# Fitting a nanobody to the ribosomal silencing factor RsfS

This site on RsfS, a protein from Nitrospirota, mixes aromatic and aliphatic side chains with charged groups across strands, helices and loops. A binder has to cover the greasy parts without stranding polar atoms away from water and hydrogen-bond partners. Ours is a 115-residue nanobody. All structures and binding effects here are computed, not measured.

The target sequence, possibly one domain of the protein: MSVSESKAKALAVASAILDKKATDVLILHIAKLTSVADYLVIGSGDSERQARAMADHVGDVLTAQGHRPLSTEGASSAKWVVMDFGDVIVHIFQKDIREHYALERLWGDAGQIRLPEERAVKAAPPTRTATRPARTRKRV

The starting nanobody: QVQLQESGGGLVQAGGSLRLSCAASGSINGIRIDTWYRQAPGKQREWVATMPGDWLRYYASSVEGRFTLSRDNAKNTVYLQMNSLKPEDTAVYYCNLRSKKEDYWGQGTQVTVSS

Predicted structure:
């Protein structure tokens, strides 16, 4: 899996949870720190129901792209849901759980993308490679 | 209040194995994050492995494939199985438990890997 494909998957995940009104969305590029995954996507919701909606939507979006999760944990309580897509791992927290655990501090030296950026939805979810030259469709 | 006690350190030859334990006393309700750090003499503390919740485990690249993190919830104990040990693994190993509002640390256990 090329780095550009993993980034596109991470961005698709982030977009999916934003569609369900996630807050404090953060993408961490962790490939240099661990071999477990290339990217983490972390987001917050206000309720159990919203966190479930985020997880379900991520599953639907990624499955439509041919990416089924290797595992999903925590979905029953939905206080902290973890979805493992191999090269991308998703953490969906209720806000108070996020604040207490602050998981992202473990990787404070990772490259970060915080979302939503101001009107900057440049990296679309479609699969792209670093070698694709076509710029006929504006993104970014 | 929770107290953490590490054990299982010691002296081992390169290529050997050790299993570290981190036993927690006291009640831990809900979700927890269990982490191992290590600190070699004269160096900054280094992240080793993290188990957020009950399933997924993260490892530093320097130990990936050699170390395995696990937890026995019935014994309230976290384990770090360390295989194929190298002299550069020599350090004091600390367990950390993060649980709602609180961050608990053990006192550390020395691991020494001789060449």
């Amino acid at each position: 899996m090329s780095v550009s494909e993993s980034k596109a998957k991470a961005l698709a995940v982030a977009s999916a949870i934003l569609d369900k009104k996630a807050t404090d969305v953060l993408i961490l590029h962790i490939a240099k720190l661990t071999s477990v995954a290339d990217y983490l996507v972390i987001g917050s919701g206000d309720s159990e129901r919203q966190a479930r909606a985020m997880a379900d939507h991520v599953g639907d979006v990624l499955t439509a792209q041919g990416h089924r999760p290797l595992s999903t944990e925590g979905a029953s309580s939905a206080k902290w849901v973890v979805m493992d897509f191999g090269d991308v791992i998703v953490h969906i927290f209720q806000k108070d759980i996020r604040e207490h655990y602050a998981l992202e501090r473990l990787w404070g030296d990772a490259g970060q993308i915080r979302l939503p950026e101001e009107r900057a939805v440049k990296a679309a979810p479609p699969t792209r490679t670093a070698t694709r030259p076509a710029r006929t469709r504006k993104r970014v | 209040q929770v107290q953490l006690q590490e054990s299982g350190g010691g002296l081992v030859q390169a290529g050997g194995s050790l299993r570290l334990s981190c036993a927690a006393s006291g009640s831990i309700n809900g979700i927890r994050i269990d982490t191992w750090y290590r600190q070699a003499p004269g160096k900054q503390r280094e992240w080793v492995a993290t188990m957020p919740g009950d399933w997924l485990r993260y490892y530093a690249s320097s130990v990936e494939g050699r170390f395995t993190l696990s937890r026995d919830n019935a014994k309230n104990t976290v384990y770090l199985q360390m295989n194929s040990l190298k002299p550069e693994d020599t350090a004091v190993y600390y367990c950390n438990l993060r649980s709602k509002k609180e961050d608990y640390w053990g006192q550390g256990t020395q691991v020494t890997v001789s060449s």

Numbering runs sequentially along each chain, with no antibody scheme. Substitutions are always in the binder, and each round builds on the best design so far.

## Round 1: L56Q/S99R

Binder L56, in CDR2, rests on target I89, while S99, in CDR3, grazes target Y101. Predicted affinity falls relative to the starting design. No reliable pose emerges. Glutamine may suit a greasy neighbor poorly, but arginine's bulk could equally be responsible.

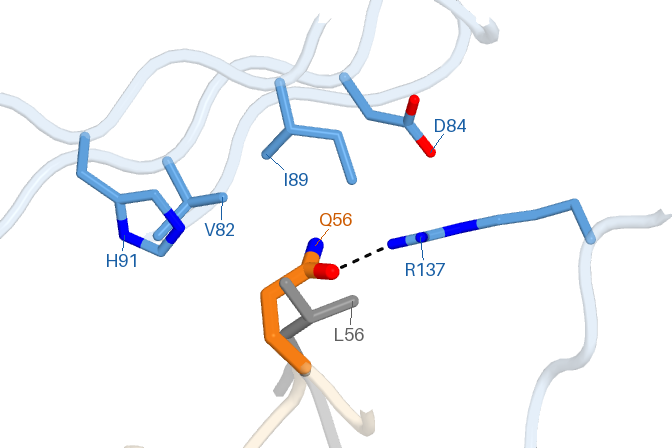
L56Q near target V82, D84, I89 and H91, with the old side chain gray, the new one orange and target residues blue. In every panel, a dashed line is a polar contact in that particular model; the text counts only contacts that most of the models share.

## Round 2: T35F

Binder T35, in CDR1, only brushes target L106. With phenylalanine there, predicted binding declines. The binder cannot be placed with confidence; perhaps the ring needs more room than threonine leaves.

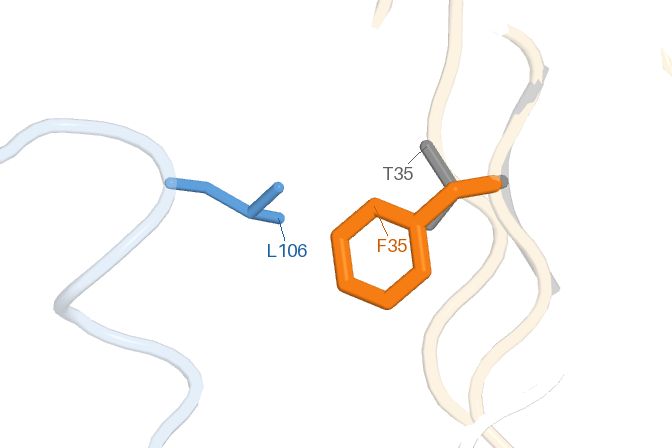
An overlay showing T35F beside target L106.

## Round 3: P52Y

Consider P52Y, which replaces a CDR2 proline lying against target W80. Computed affinity is lowered, and the pose is uncertain. Proline's compact ring may both fit the tryptophan and hold the loop in shape.

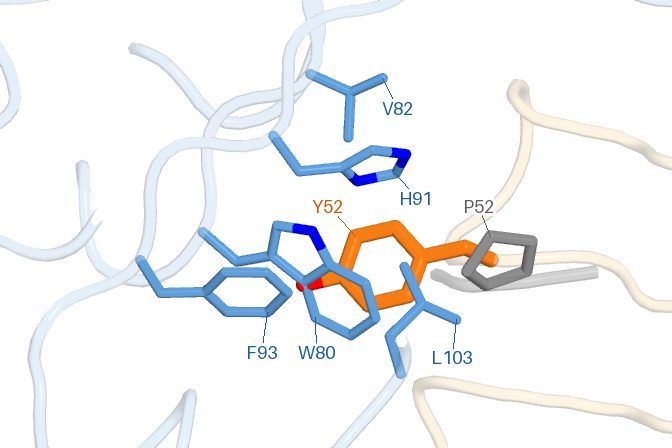
An overlay showing P52Y near target W80, V82 and H91.

## Round 4: I31F/I33V

Both CDR1 isoleucines contact target W80 and Y101. Binder I31 also hydrogen-bonds to Y101 through its backbone, and I33 reaches target L103. The modelled interaction suffers, leaving no dependable pose. Enlarging one side chain while shortening the other may spoil their shared fit.

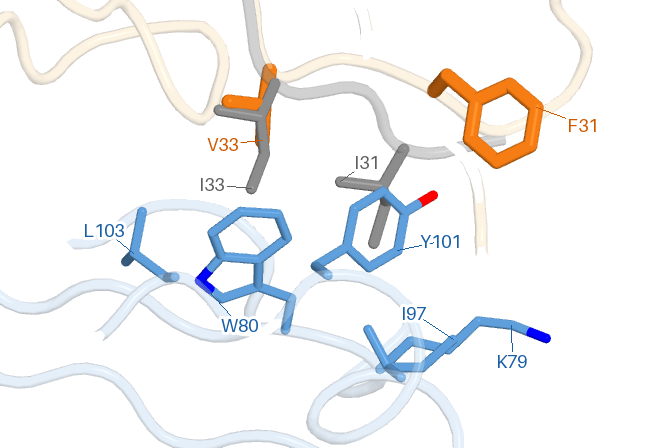
An overlay showing I31F/I33V near target W80, Y101 and L103.

## Round 5: R98K

Binder R98, in CDR3, lies against target Y101 and hydrogen-bonds to its backbone. Introduce lysine and predicted binding improves, making this the best design so far.

K98 keeps the packing but gives up that hydrogen bond. The pose shifts, and the backbones of binder S99 and K100 gain hydrogen bonds to target H100. The slimmer lysine probably lets CDR3 settle against this helix while keeping its charge.

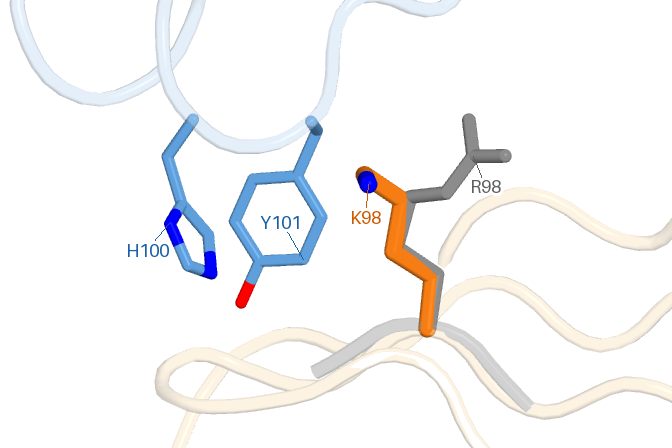
An overlay showing R98K beside target H100 and Y101.

## Round 6: I31K/L56F

Binder I31 now touches target W80, I97 and Y101, and L56 still meets target I89. The variant is predicted to bind far less tightly than the R98K design. Its placement is unresolved. A charge in the hydrophobic patch could be costly, as could a rigid ring at 56.

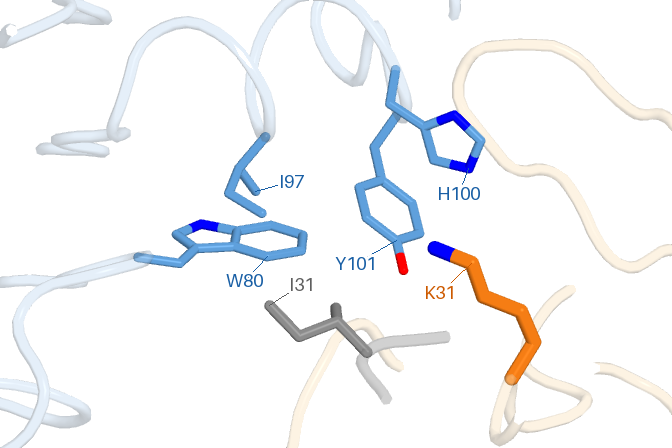
An overlay showing I31K near target W80, I97 and Y101.

## Round 7: K100L

Binder K100, in CDR3, uses its backbone to hydrogen-bond to target H100 and Y101. With leucine, computed affinity drops sharply, and no trustworthy pose remains. Leucine has the same backbone groups, so the old contacts do not explain the loss.

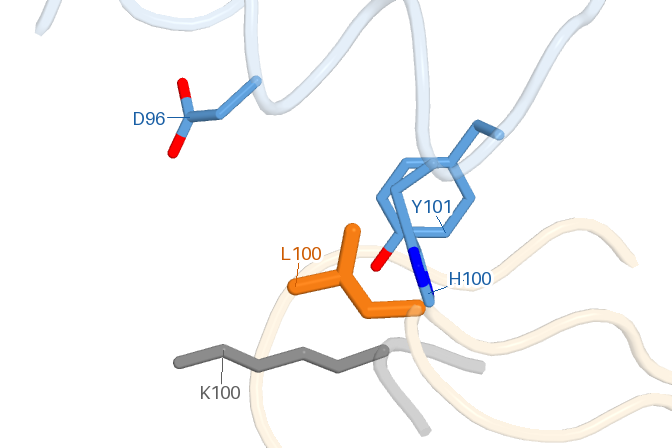
An overlay showing K100L near target D96, H100 and Y101.

## Round 8: S99L

The backbone of binder S99 hydrogen-bonds to target H100. Changing this residue to leucine brings a decline in predicted binding. The new contacts are uncertain, but a larger side chain may hinder the loop's close approach to the helix.

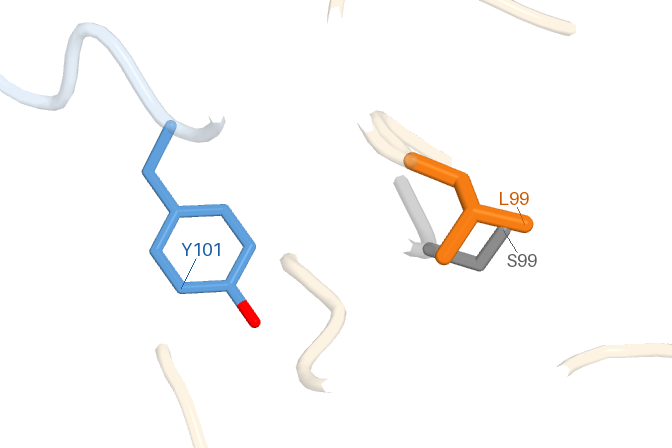
S99L beside target Y101.

## Round 9: Y58F/Y104V

Consider Y58F/Y104V. Binder Y58, in CDR2, nestles among target V36, L40, I89, H91 and W107 and hydrogen-bonds to H91; Y104, in CDR3, has no steady target contact. Expected affinity is greatly lowered, with no convincing pose. Losing the hydroxyl at 58 is a plausible cause, though Y104V might disturb the nanobody itself.

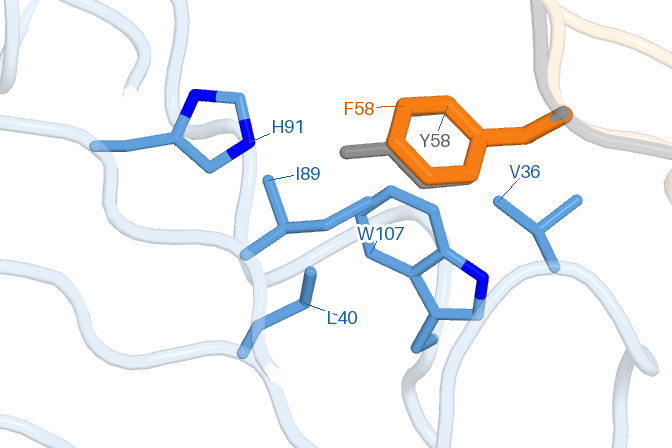
Y58F among target V36, L40, I89, H91 and W107.

## Round 10: I31Y/T50L

Binder I31 sits against target W80, I97 and Y101, while T50, in CDR2, touches target L106. The predicted interaction suffers badly, and the model settles on no clear arrangement. Both replacements add bulk, so either could crowd an existing contact.

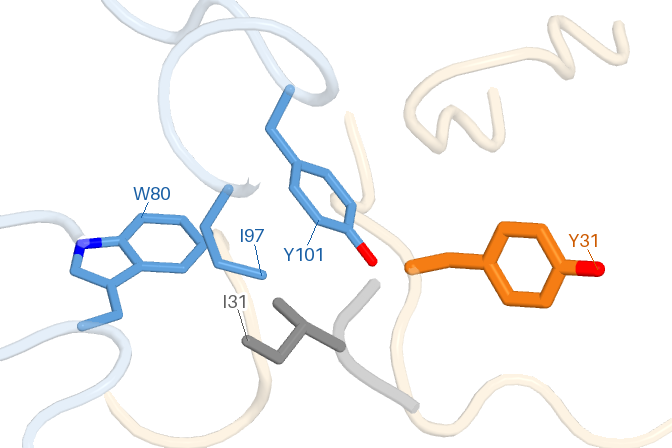
An overlay showing I31Y near target W80, I97 and Y101.

## Round 11: Y58R/K100Y

Binder Y58 occupies its largely hydrophobic pocket, and the K100 backbone bonds to target H100 and Y101. Introduce both substitutions and computed binding declines steeply, without a credible pose. Arginine may be hard to bury in that pocket, but its effect cannot be separated from that of K100Y.

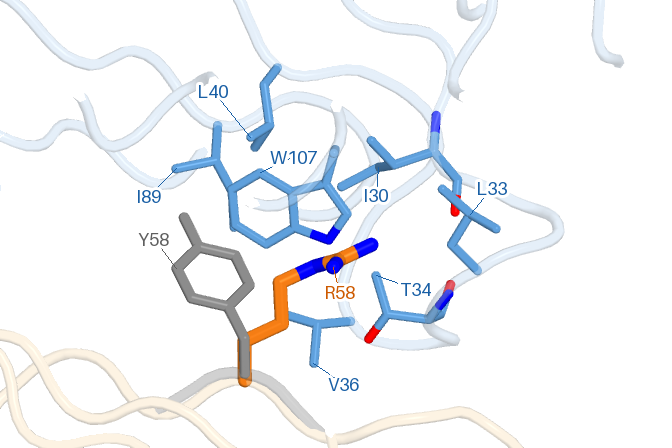
An overlay showing Y58R near target V36, L40, I89 and W107.

## Round 12: Y58K

Here binder Y58, with its ring packing and its bond to target H91, changes alone. The complex is predicted to bind less tightly than the best design so far, and its geometry is unclear. All three replacements at 58 are consistent with a pocket that prefers a neutral ring bearing a hydroxyl, although only this one is tested alone.

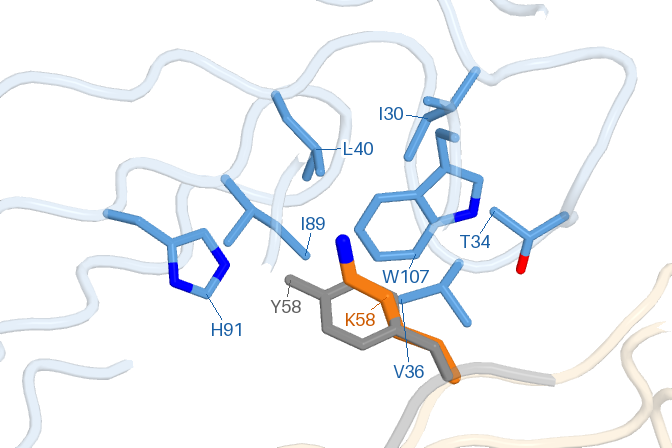
An overlay showing Y58K near target V36, L40, I89, H91 and W107.

## Round 13: S99Q

Glutamine replaces binder S99, whose backbone bonds to target H100. Predicted affinity is greatly diminished, and no firm pose is found. Since both greasy and polar replacements fare poorly, serine's small size probably matters more than its polarity.

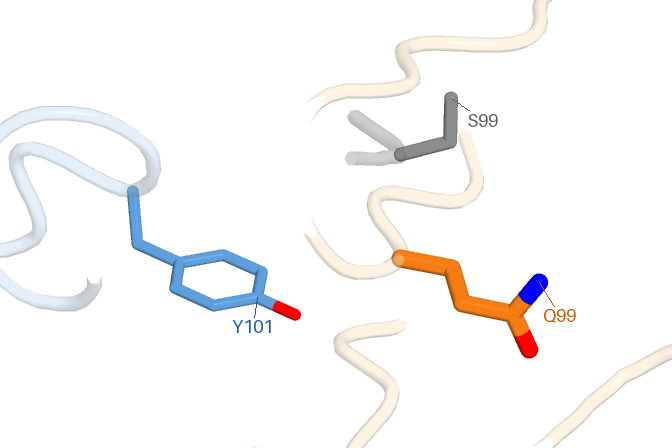
S99Q beside target Y101.

## Round 14: I33M/K100L

Two changes are made to the R98K design: at binder I33, which contacts target W80 and Y101, and at K100, whose backbone bonds to target H100 and Y101. Predicted binding improves greatly, and both substitutions are carried forward.

M33 keeps both aromatic partners. L100 leans on target K79 and retains the backbone bond to Y101, though not to H100. As the pose shifts, binder W55 trades target V82 for S71, and the binder's D54 backbone bonds to target E73, despite bringing two negative charges close. Binder I31 loses its packing on target Y101, and binder Y59 its bond to target T34.

K100L alone fares very poorly in round 7, so context matters. Flexible methionine may permit a pose in which leucine can use the hydrocarbon stem of target K79. I33M is never tested alone, so its share is unknown.

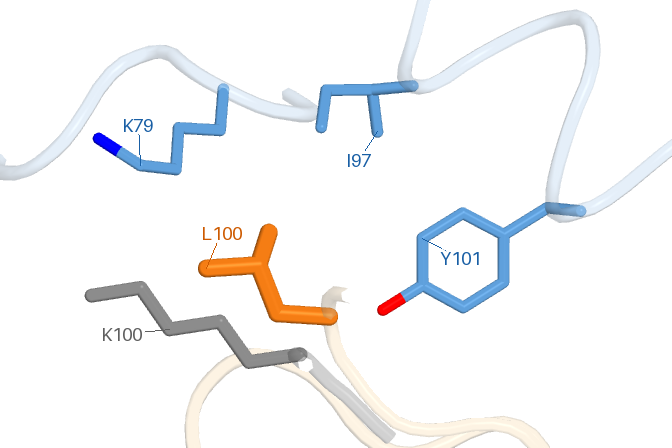
An overlay showing K100L near target K79, I97 and Y101.

## Round 15: I31P/G53Y

Consider I31P/G53Y. Binder I31 now packs against target W80 and keeps its backbone bond to target Y101, while G53, in CDR2, just skims target E73. Computed affinity is raised, and both substitutions are kept.

P31 contacts target K79, W80 and Y101, with the backbone bond intact. Y53 spreads over target E73, G74, W80 and V82 and hydrogen-bonds to the W80 backbone. Binder W55 trades packing on target E73 for L70, and binder L56 loses contact with target V82. Tyrosine probably fills space left by glycine, and compact proline may fit where larger residues do not, but neither earns the credit alone.

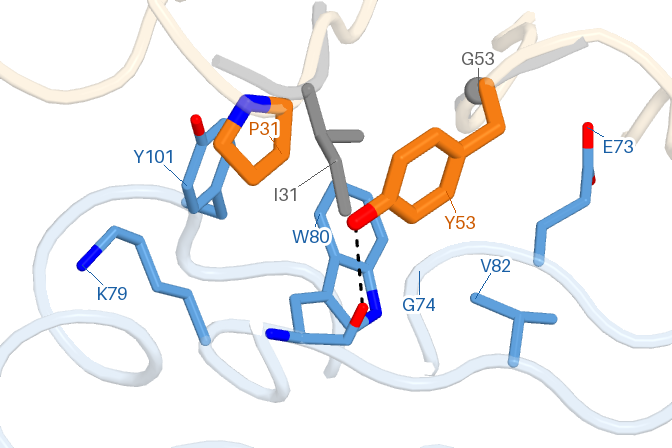
I31P/G53Y among target E73, G74, K79, W80, V82 and Y101.

## What this target wants

The best design overall carries I31P/I33M/G53Y/R98K/K100L. It has a confidently modelled interface and is predicted to bind far better than the starting nanobody.

Its sequence: QVQLQESGGGLVQAGGSLRLSCAASGSINGPRMDTWYRQAPGKQREWVATMPYDWLRYYASSVEGRFTLSRDNAKNTVYLQMNSLKPEDTAVYYCNLKSLKEDYWGQGTQVTVSS

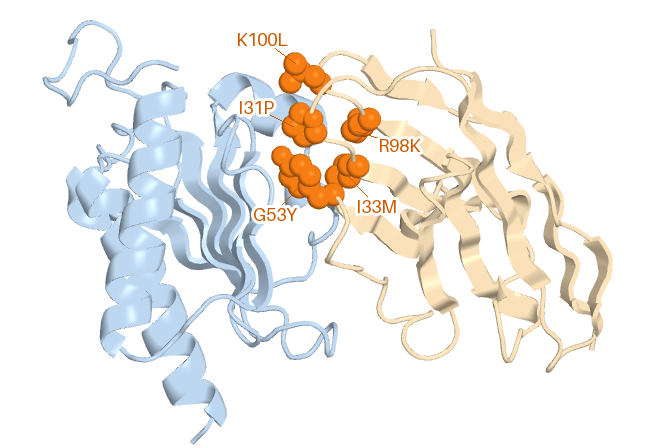
The whole final complex, with the target pale blue, the binder pale orange and side chains that differ from the start as orange spheres.

The predictions favor close nonpolar packing around target W80 and Y101, supplied by compact prolines at binder 31 and 52 and a flexible methionine at 33. They favor tyrosines that both pack and hydrogen-bond: binder Y58 in the pocket beside target H91, and Y53, introduced together with P31, over the strands. Binder W55 and L56 cover more of the strand surface, while W47 and T50 meet target L106.

Along the helix bearing target H100 and Y101, the predictions favor backbone hydrogen bonds from CDR3, with lysine at binder 98 and a small serine at 99. Leucine at 100 is favored only in the company of M33.

They argue against aromatic rings at binder 35 or 52, larger residues at 99, and replacing Y58, particularly with a positive charge. Bulky or charged residues at 31 and changes at 50 or 56 also look unpromising, though that evidence comes only from paired substitutions.